# Fitting a minibinder to an alanine-rich site on a DUF4440 protein

How does a binder grip a surface that offers few large side chains? This site on a DUF4440 domain-containing protein from Xanthomonadales posed that problem, with much of it made of alanine, proline and glycine, interspersed with larger hydrophobic and charged residues. All structures and outcomes described here were predicted by computation, and none was measured in an experiment.

Target sequence: MTAAECAVWQRELGFSDSVANHDAKAFAAYLHPGAVFIDDGGVARGAPAVIAKWAPLVRGDGVRLRWHPERVVIGGDPDTALSMGPYWFDDPKQTAEPRFRVGRFISTWKRDRHGVWHVLFDGGGGSQPQPATTEQMLALQAKLPKTCAP

Starting 80-residue minibinder: MRKKGRKFTLEDFIELLEEKGSLTDAMEEIQNDPELQREFQSILEGIEDEDDKTAILIALAIGEIDLEKAIKELKKFAKQ

The predicted pose of the binder on its target:
């Protein structure tokens, strides 16, 4: 990965961590004002709509959603990046296996005039998430890159 | 109130928040009206200072926990 791609990788990790840490201020700060998030429940257009829709996830109400970047690429526009990797979620009140669901995300990031990357688009990779046991989820996590290499 | 030559403003949004009592309900109304959605997005994109954009989004995130505090913060930007 290039240095710019690694910067996006780090931003995607921090974005996932904002949800994990229930940090609504950090979550909001990662969003491009014009962000569009899409899932099976529909389209959230603009960062305020994204904040409203994701607030239960960020607060930790119900399911726990986590994700991790696996690949970041920058193409012909140096201020636009594509990020992708696995996501997983579970309901902490349920312990029966398979307790997780695993899917893949695709996000687009935009660099502003100060060199800061914000998420512009976010959605799934086109497939429904699949059930996974705790053991399968841990094996998935163990294969993920812990750092990016410029 | 609007659409016939009167642009939707940040003050109008604050009034909608006060009226609805939640960001979720306010955003449902905005998203169900494509012209209103475009006008609201134009307010956000029209803010030149990146720190101000971030502060507004942080205020909205606070609004899911403490709407009165969020409205207080948003009002600082509506006077610009």
């Amino acid at each position: 990965m290039t240095a710019a791609e690694c910067a996006v990788w780090q931003r995607e990790l921090g974005f996932s961590d904002s949800v994990a840490n229930h940090d609504a201020k950090a979550f909001a700060a990662y969003l491009h004002p014009g962000a569009v998030f899409i899932d099976d429940g529909g389209v959230a257009r603009g960062a305020p709509a994204v904040i409203a829709k994701w607030a239960p996830l960020v607060r930790g109400d119900g399911v726990r959603l986590r994700w991790h970047p696996e690949r970041v690429v920058i193409g012909g526009d140096p201020d636009t990046a594509l990020s992708m990797g696995p996501y997983w979620f579970d309901d902490p009140k349920q312990t029966a296996e398979p307790r997780f669901r695993v899917g893949r995300f695709i996000s687009t990031w935009k660099r502003d005039r100060h060199g800061v990357w914000h998420v512009l688009f976010d959605g799934g990779g086109g497939s429904q998430p699949q059930p996974a046991t705790t053991e399968q989820m841990l094996a998935l996590q163990a294969k993920l890159p812990k750092t990016c290499a410029p | 109130m609007r659409k016939k030559g009167r642009k939707f403003t940040l003050e109008d949004f604050i009034e909608l928040l006060e009226e609805k009592g939640s960001l979720t309900d306010a955003m449902e109304e905005i998203q169900n009206d494509p012209e209103l959605q475009r006008e609201f997005q134009s307010i956000l994109e029209g803010i030149e200072d990146e720190d101000d954009k971030t502060a507004i989004l942080i205020a909205l995130a606070i609004g899911e926990i403490d709407l009165e505090k969020a409205i207080k913060e948003l009002k600082k930007f509506a006077k610009q």

The starting design had no reliably predicted placement on the target. Each variant was built on the running best and compared with it.

## Binder helix 3 and positions beyond it

Binder mutation D66N was predicted to be tolerated, ranking about level with the start. The new loop asparagine made no consistent target contact, so removing this charge offered no evident benefit. The start remained the running best.

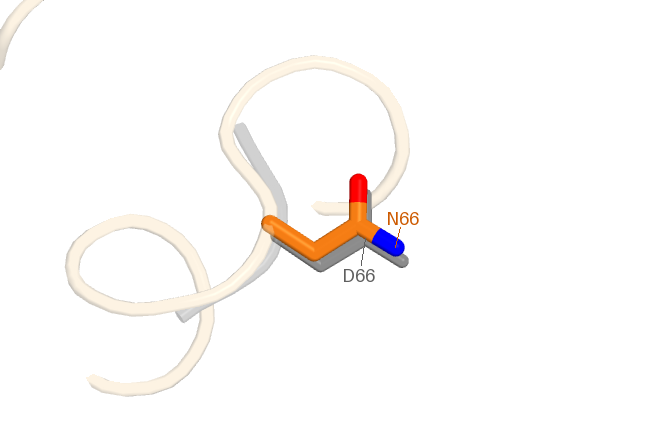
D66N is shown with the old side chain gray and the new one orange, while target residues, otherwise blue, are too distant to be drawn. In every panel, a dashed line is a polar contact in that particular model; the description keeps to bonds found in a majority of the models.

F40L ranked far better and became the running best. Where the phenylalanine design had lacked a dependable pose, L40 in helix 3 now rested against target P48. A proline ring offers a small nonpolar surface, and leucine probably fitted it more easily than a bulky, rigid aromatic ring could.

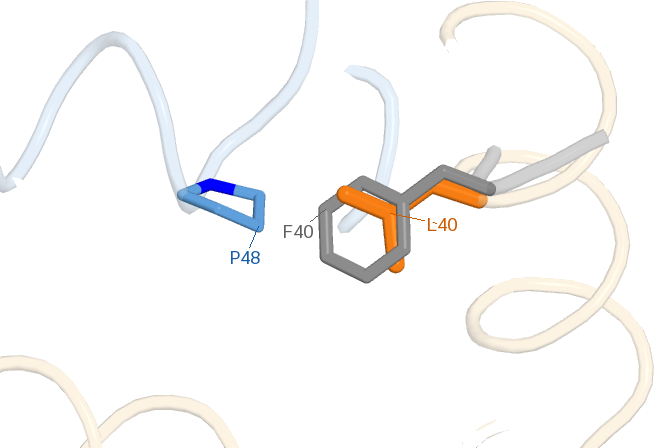
F40L is shown beside target P48.

E45Y brought a large predicted loss and was discarded. Binder E45, also in helix 3, had only grazed target H32, P33 and G34, yet with tyrosine the binder could no longer be placed reliably. There may have been too little room for a ring beside that target segment.

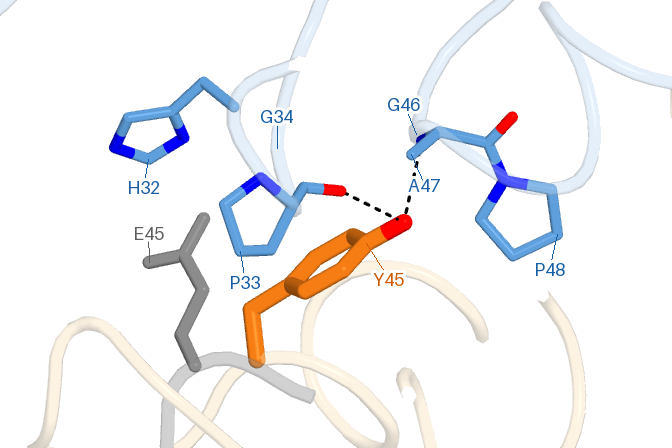
E45Y is shown with target H32, P33, G34, G46, A47 and P48.

Q37M+L40S was predicted to be severely damaging and was dropped. Binder Q37 had lain against target R45 and hydrogen-bonded to its backbone, while L40 had covered target P48. The variant had no trustworthy pose. A small, polar serine plausibly gave up the proline contact, but methionine also lacks glutamine's amide, so the blame could not be assigned.

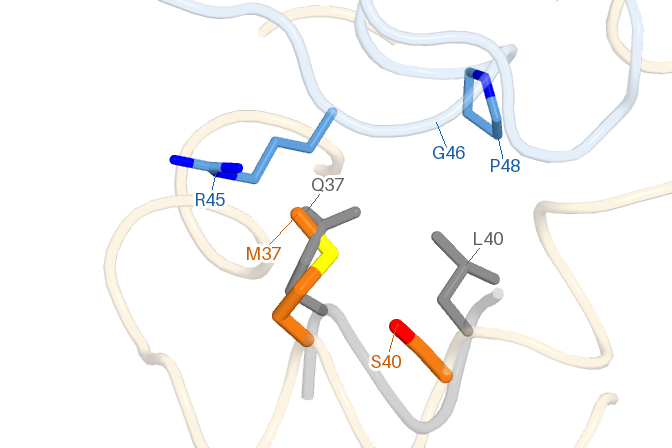
Q37M+L40S is overlaid on the earlier pose, near target R45, G46 and P48.

## The binder helices around the target's A47–R59 stretch

L23K+E48D ranked far worse, leaving the running best unchanged. Binder L23 in helix 2 had nestled against target I51 and A52, and binder loop residue E48 had made a backbone hydrogen bond to target R113. Afterwards the binding geometry was uncertain. Putting lysine's charge against nonpolar side chains was a likely cost, although the shorter aspartate could also have disturbed the loop.

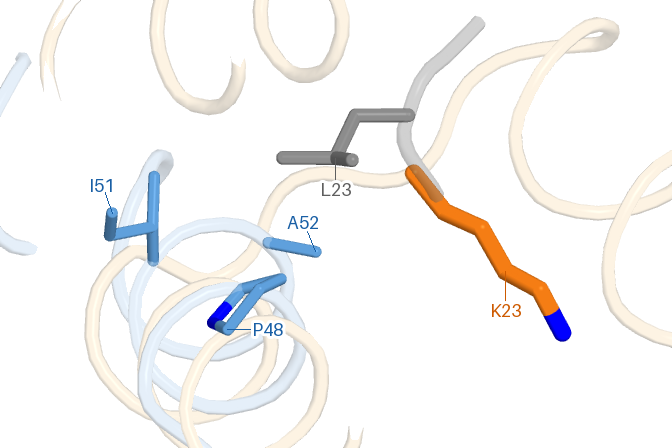
L23K is superimposed on the earlier pose, with target P48, I51 and A52.

I65E was predicted to weaken binding and was not kept. Binder I65 in helix 4 had no persistent partner on the target, whereas the glutamate leaned against target R59. That added contact did not explain the loss.

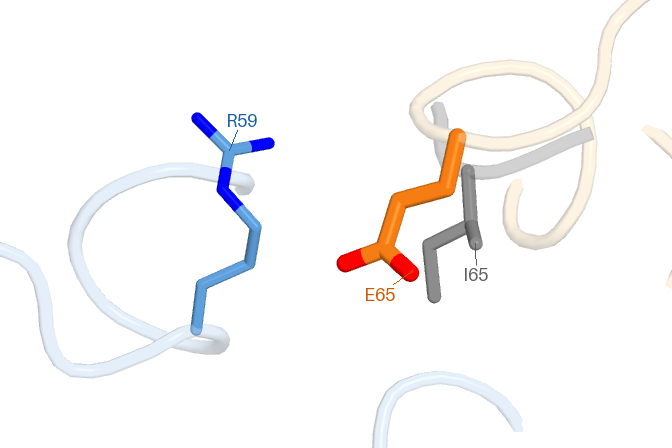
I65E is shown next to target R59.

Q37E+L44M was rejected with a large predicted loss. Binder Q37 had hydrogen-bonded to the target R45 backbone and binder L44 had touched target P48, but the variant found no convincing placement. Glutamate cannot donate a hydrogen bond as glutamine can, and methionine is more flexible than leucine, so either change might have loosened helix 3.

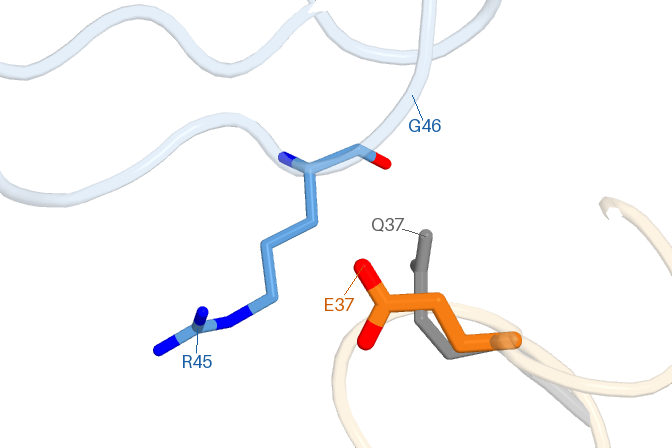
Q37E is laid over the earlier pose, beside target R45 and G46.

Q31F+L57Q was predicted to weaken binding greatly and was set aside. Binder Q31 had hydrogen-bonded to the target R45 backbone and contacted A49, while binder L57 had sat among target L31, A47 and I51. No reliable pose remained. Both swaps looked chemically mismatched, since one removed a hydrogen-bonding group and the other put an amide into a hydrophobic patch, but their effects were not separated.

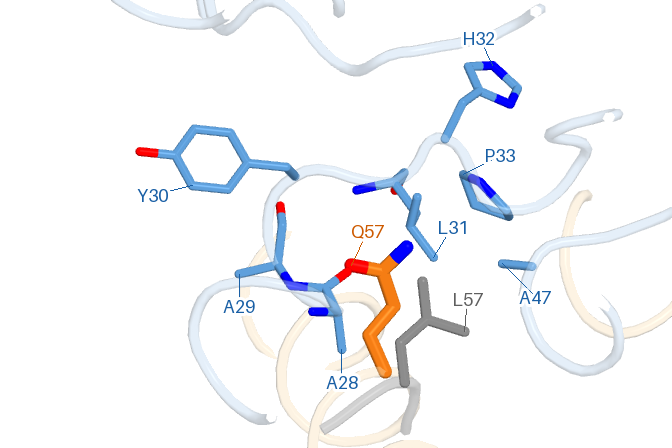
L57Q is overlaid on the earlier pose, with target A28 through P33 and A47.

Q37N+I58V ranked better, and both mutations were carried forward. The shorter N37 only brushed target R45, without the former hydrogen bond, while V58 in helix 4 kept isoleucine's contact with target K25. These contacts did not account for the gain, but they showed that the hydrogen bond from binder position 37 was dispensable in this combination.

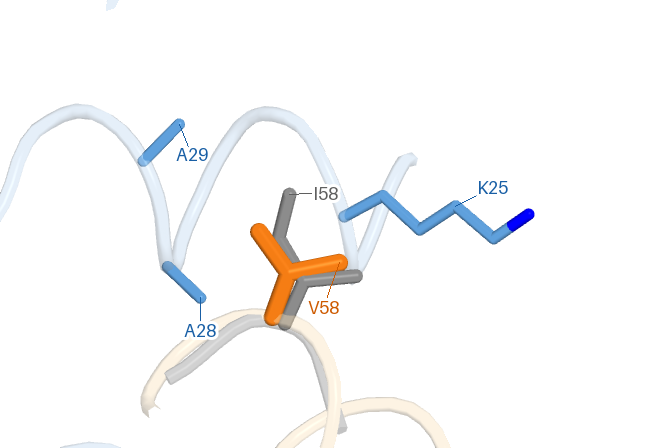
I58V is shown with target K25, A28 and A29.

## Along binder helix 4

I65E, tried on this new background, was predicted to be tolerated, with no clear change in rank. The glutamate skimmed target R59, where isoleucine had made no lasting contact. The running best kept I65. The difference from the earlier attempt suggested that this mutation's effect depended on the surrounding sequence.

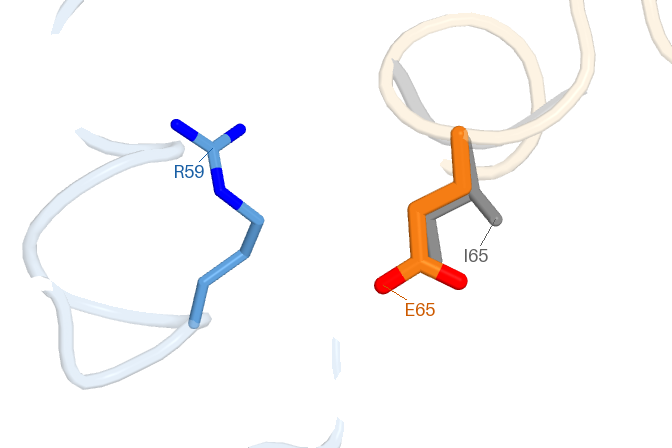
I65E is shown near target R59.

G63A was predicted to be advantageous and joined the running best. Neither residue made a consistent target contact. Alanine favors helical structure more than glycine does, so it may have steadied helix 4, which carried much of the interface.

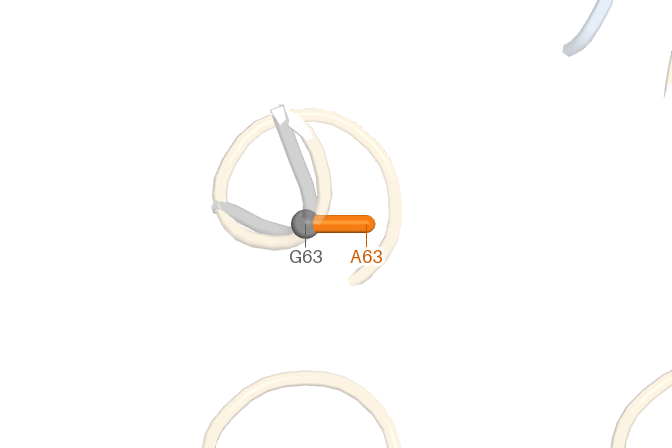
G63A is shown with no target residue near enough to be drawn.

E50S+K53Q ranked worse and was not retained. Binder E50 had pressed against target D112 and H114, despite sharing the aspartate's negative charge, and binder K53 had lain against target P33. Both replacements reached those partners only marginally. Lost packing from the shorter side chains may have outweighed any relief of charge repulsion.

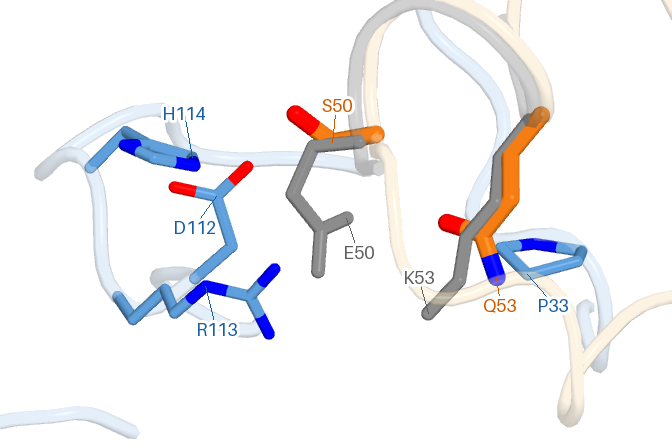
E50S+K53Q is shown with target P33, D112, R113 and H114.

For Q31Y+E50Q+E64Q the predicted loss was large, and the running best stood. Binder Q31 had hydrogen-bonded to the target R45 backbone, E50 had met target D112 and H114, and E64 had contacted target A55. The variant could not be positioned with confidence. An aromatic residue at binder position 31 was again a suspect, though the removal of two negative charges could also have mattered.

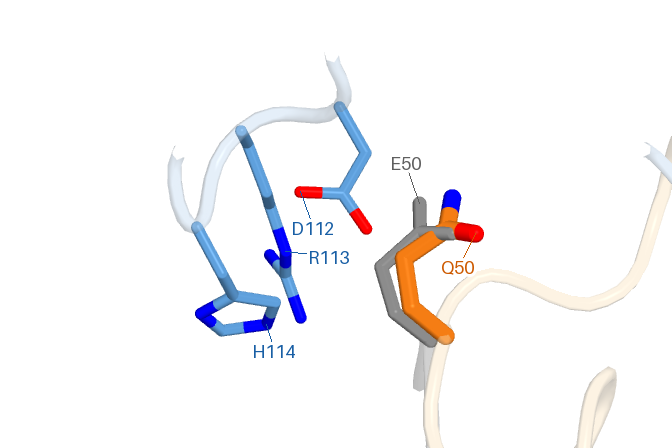
E50Q is shown beside target D112, R113 and H114.

E15D+I65E+K69E gave a predicted gain and became the running best. Binder position 15 in helix 1 had no regular target contact before or after, and E65 made only glancing contact with target R59. Binder K69 in helix 5 had been close to target K25, a pairing of like charges that E69 removed without forming a stable contact. Reduced repulsion was a reasonable explanation, but K69E was never tested alone.

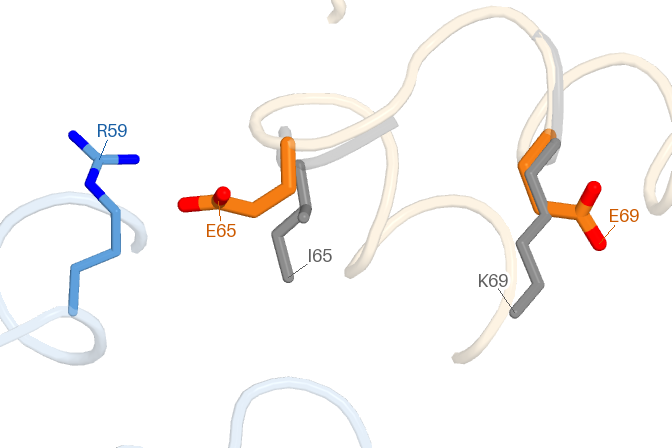
I65E+K69E is shown with target R59.

E48A+E50R was predicted to be damaging and was left behind. Binder R50 replaced the like-charge pairing with a salt bridge to target D112 and still contacted H114. However, binder A48 lost the backbone hydrogen bond to target R113. Binder K53 also came away from target P33, and binder L57 from target L31. The helix may have shifted, costing more than the salt bridge returned.

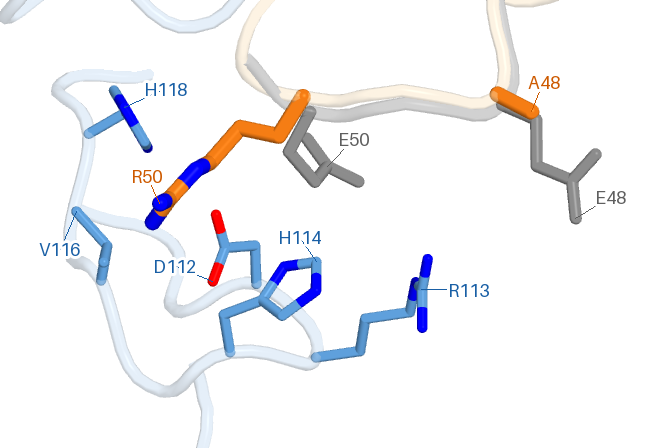
E48A+E50R is shown with target D112, R113, H114, V116 and H118.

L57I+V58L ranked far worse and was not adopted. Binder residue 57 left target L31, A47 and I51 for A28 and P33, while L58 added target A29 to its K25 contact. Meanwhile, binder E50 lost its packing with target D112, and binder T54 with target A29. Isoleucine branches closer to the backbone than leucine, and leucine is larger than valine, so these seemingly conservative swaps probably changed how the helix was seated.

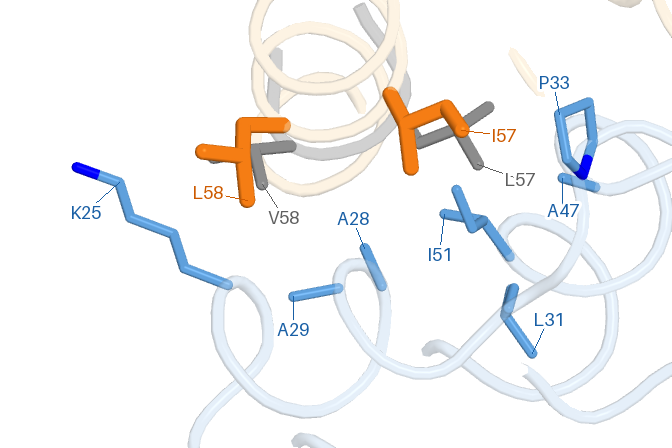
L57I+V58L is shown with target K25, A28, A29, L31, P33, A47 and I51.

## The interface as a whole

The overall best design carried E15D+Q37N+F40L+I58V+G63A+I65E+K69E. It ranked far better than the start and had a confidently predicted interface.

Final sequence: MRKKGRKFTLEDFIDLLEEKGSLTDAMEEIQNDPELNRELQSILEGIEDEDDKTAILVALAIAEEDLEEAIKELKKFAKQ

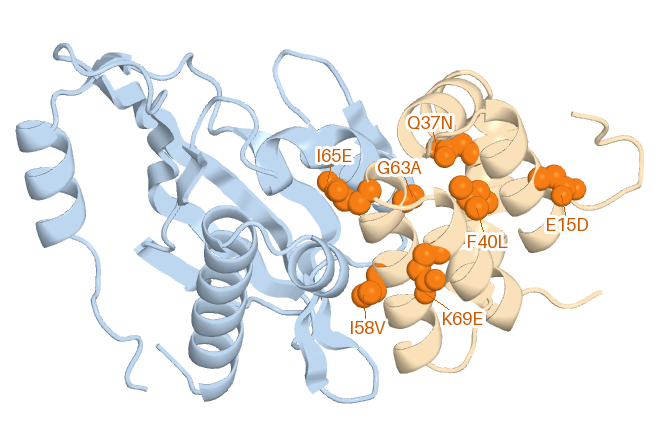
The final complex is shown with the target pale blue, the binder pale orange and the side chains that differ from the start as orange spheres.

The predictions favored well-fitted aliphatic side chains at the center. Binder M27, L40, L44 and L60 gathered around target P48, L23 covered target I51 and A52, and L57 met target L31, A47 and I51. Leucine at position 40 had the clearest support, since it was introduced alone. Along helix 4, binder K53, T54, A61 and E64 contacted target P33, A29, A24 and A55 respectively, while V58 and I62 lay against target K25.

Around that center, the favored designs kept binder Q31 for its hydrogen bond to the target R45 backbone, E48 beside target R113, and E50 against target D112 and H114. They also had helix-forming alanine at binder position 63 and, on less direct evidence, benefited from losing the positive charge at 69.

The predictions disfavored aromatic residues at binder positions 40 and 45. Variants with several mutations also cautioned against aromatics at 31, polar residues at 23, 40 or 57, reshaping the L57/V58 pair, and improving the charge match at 50 at the expense of nearby packing.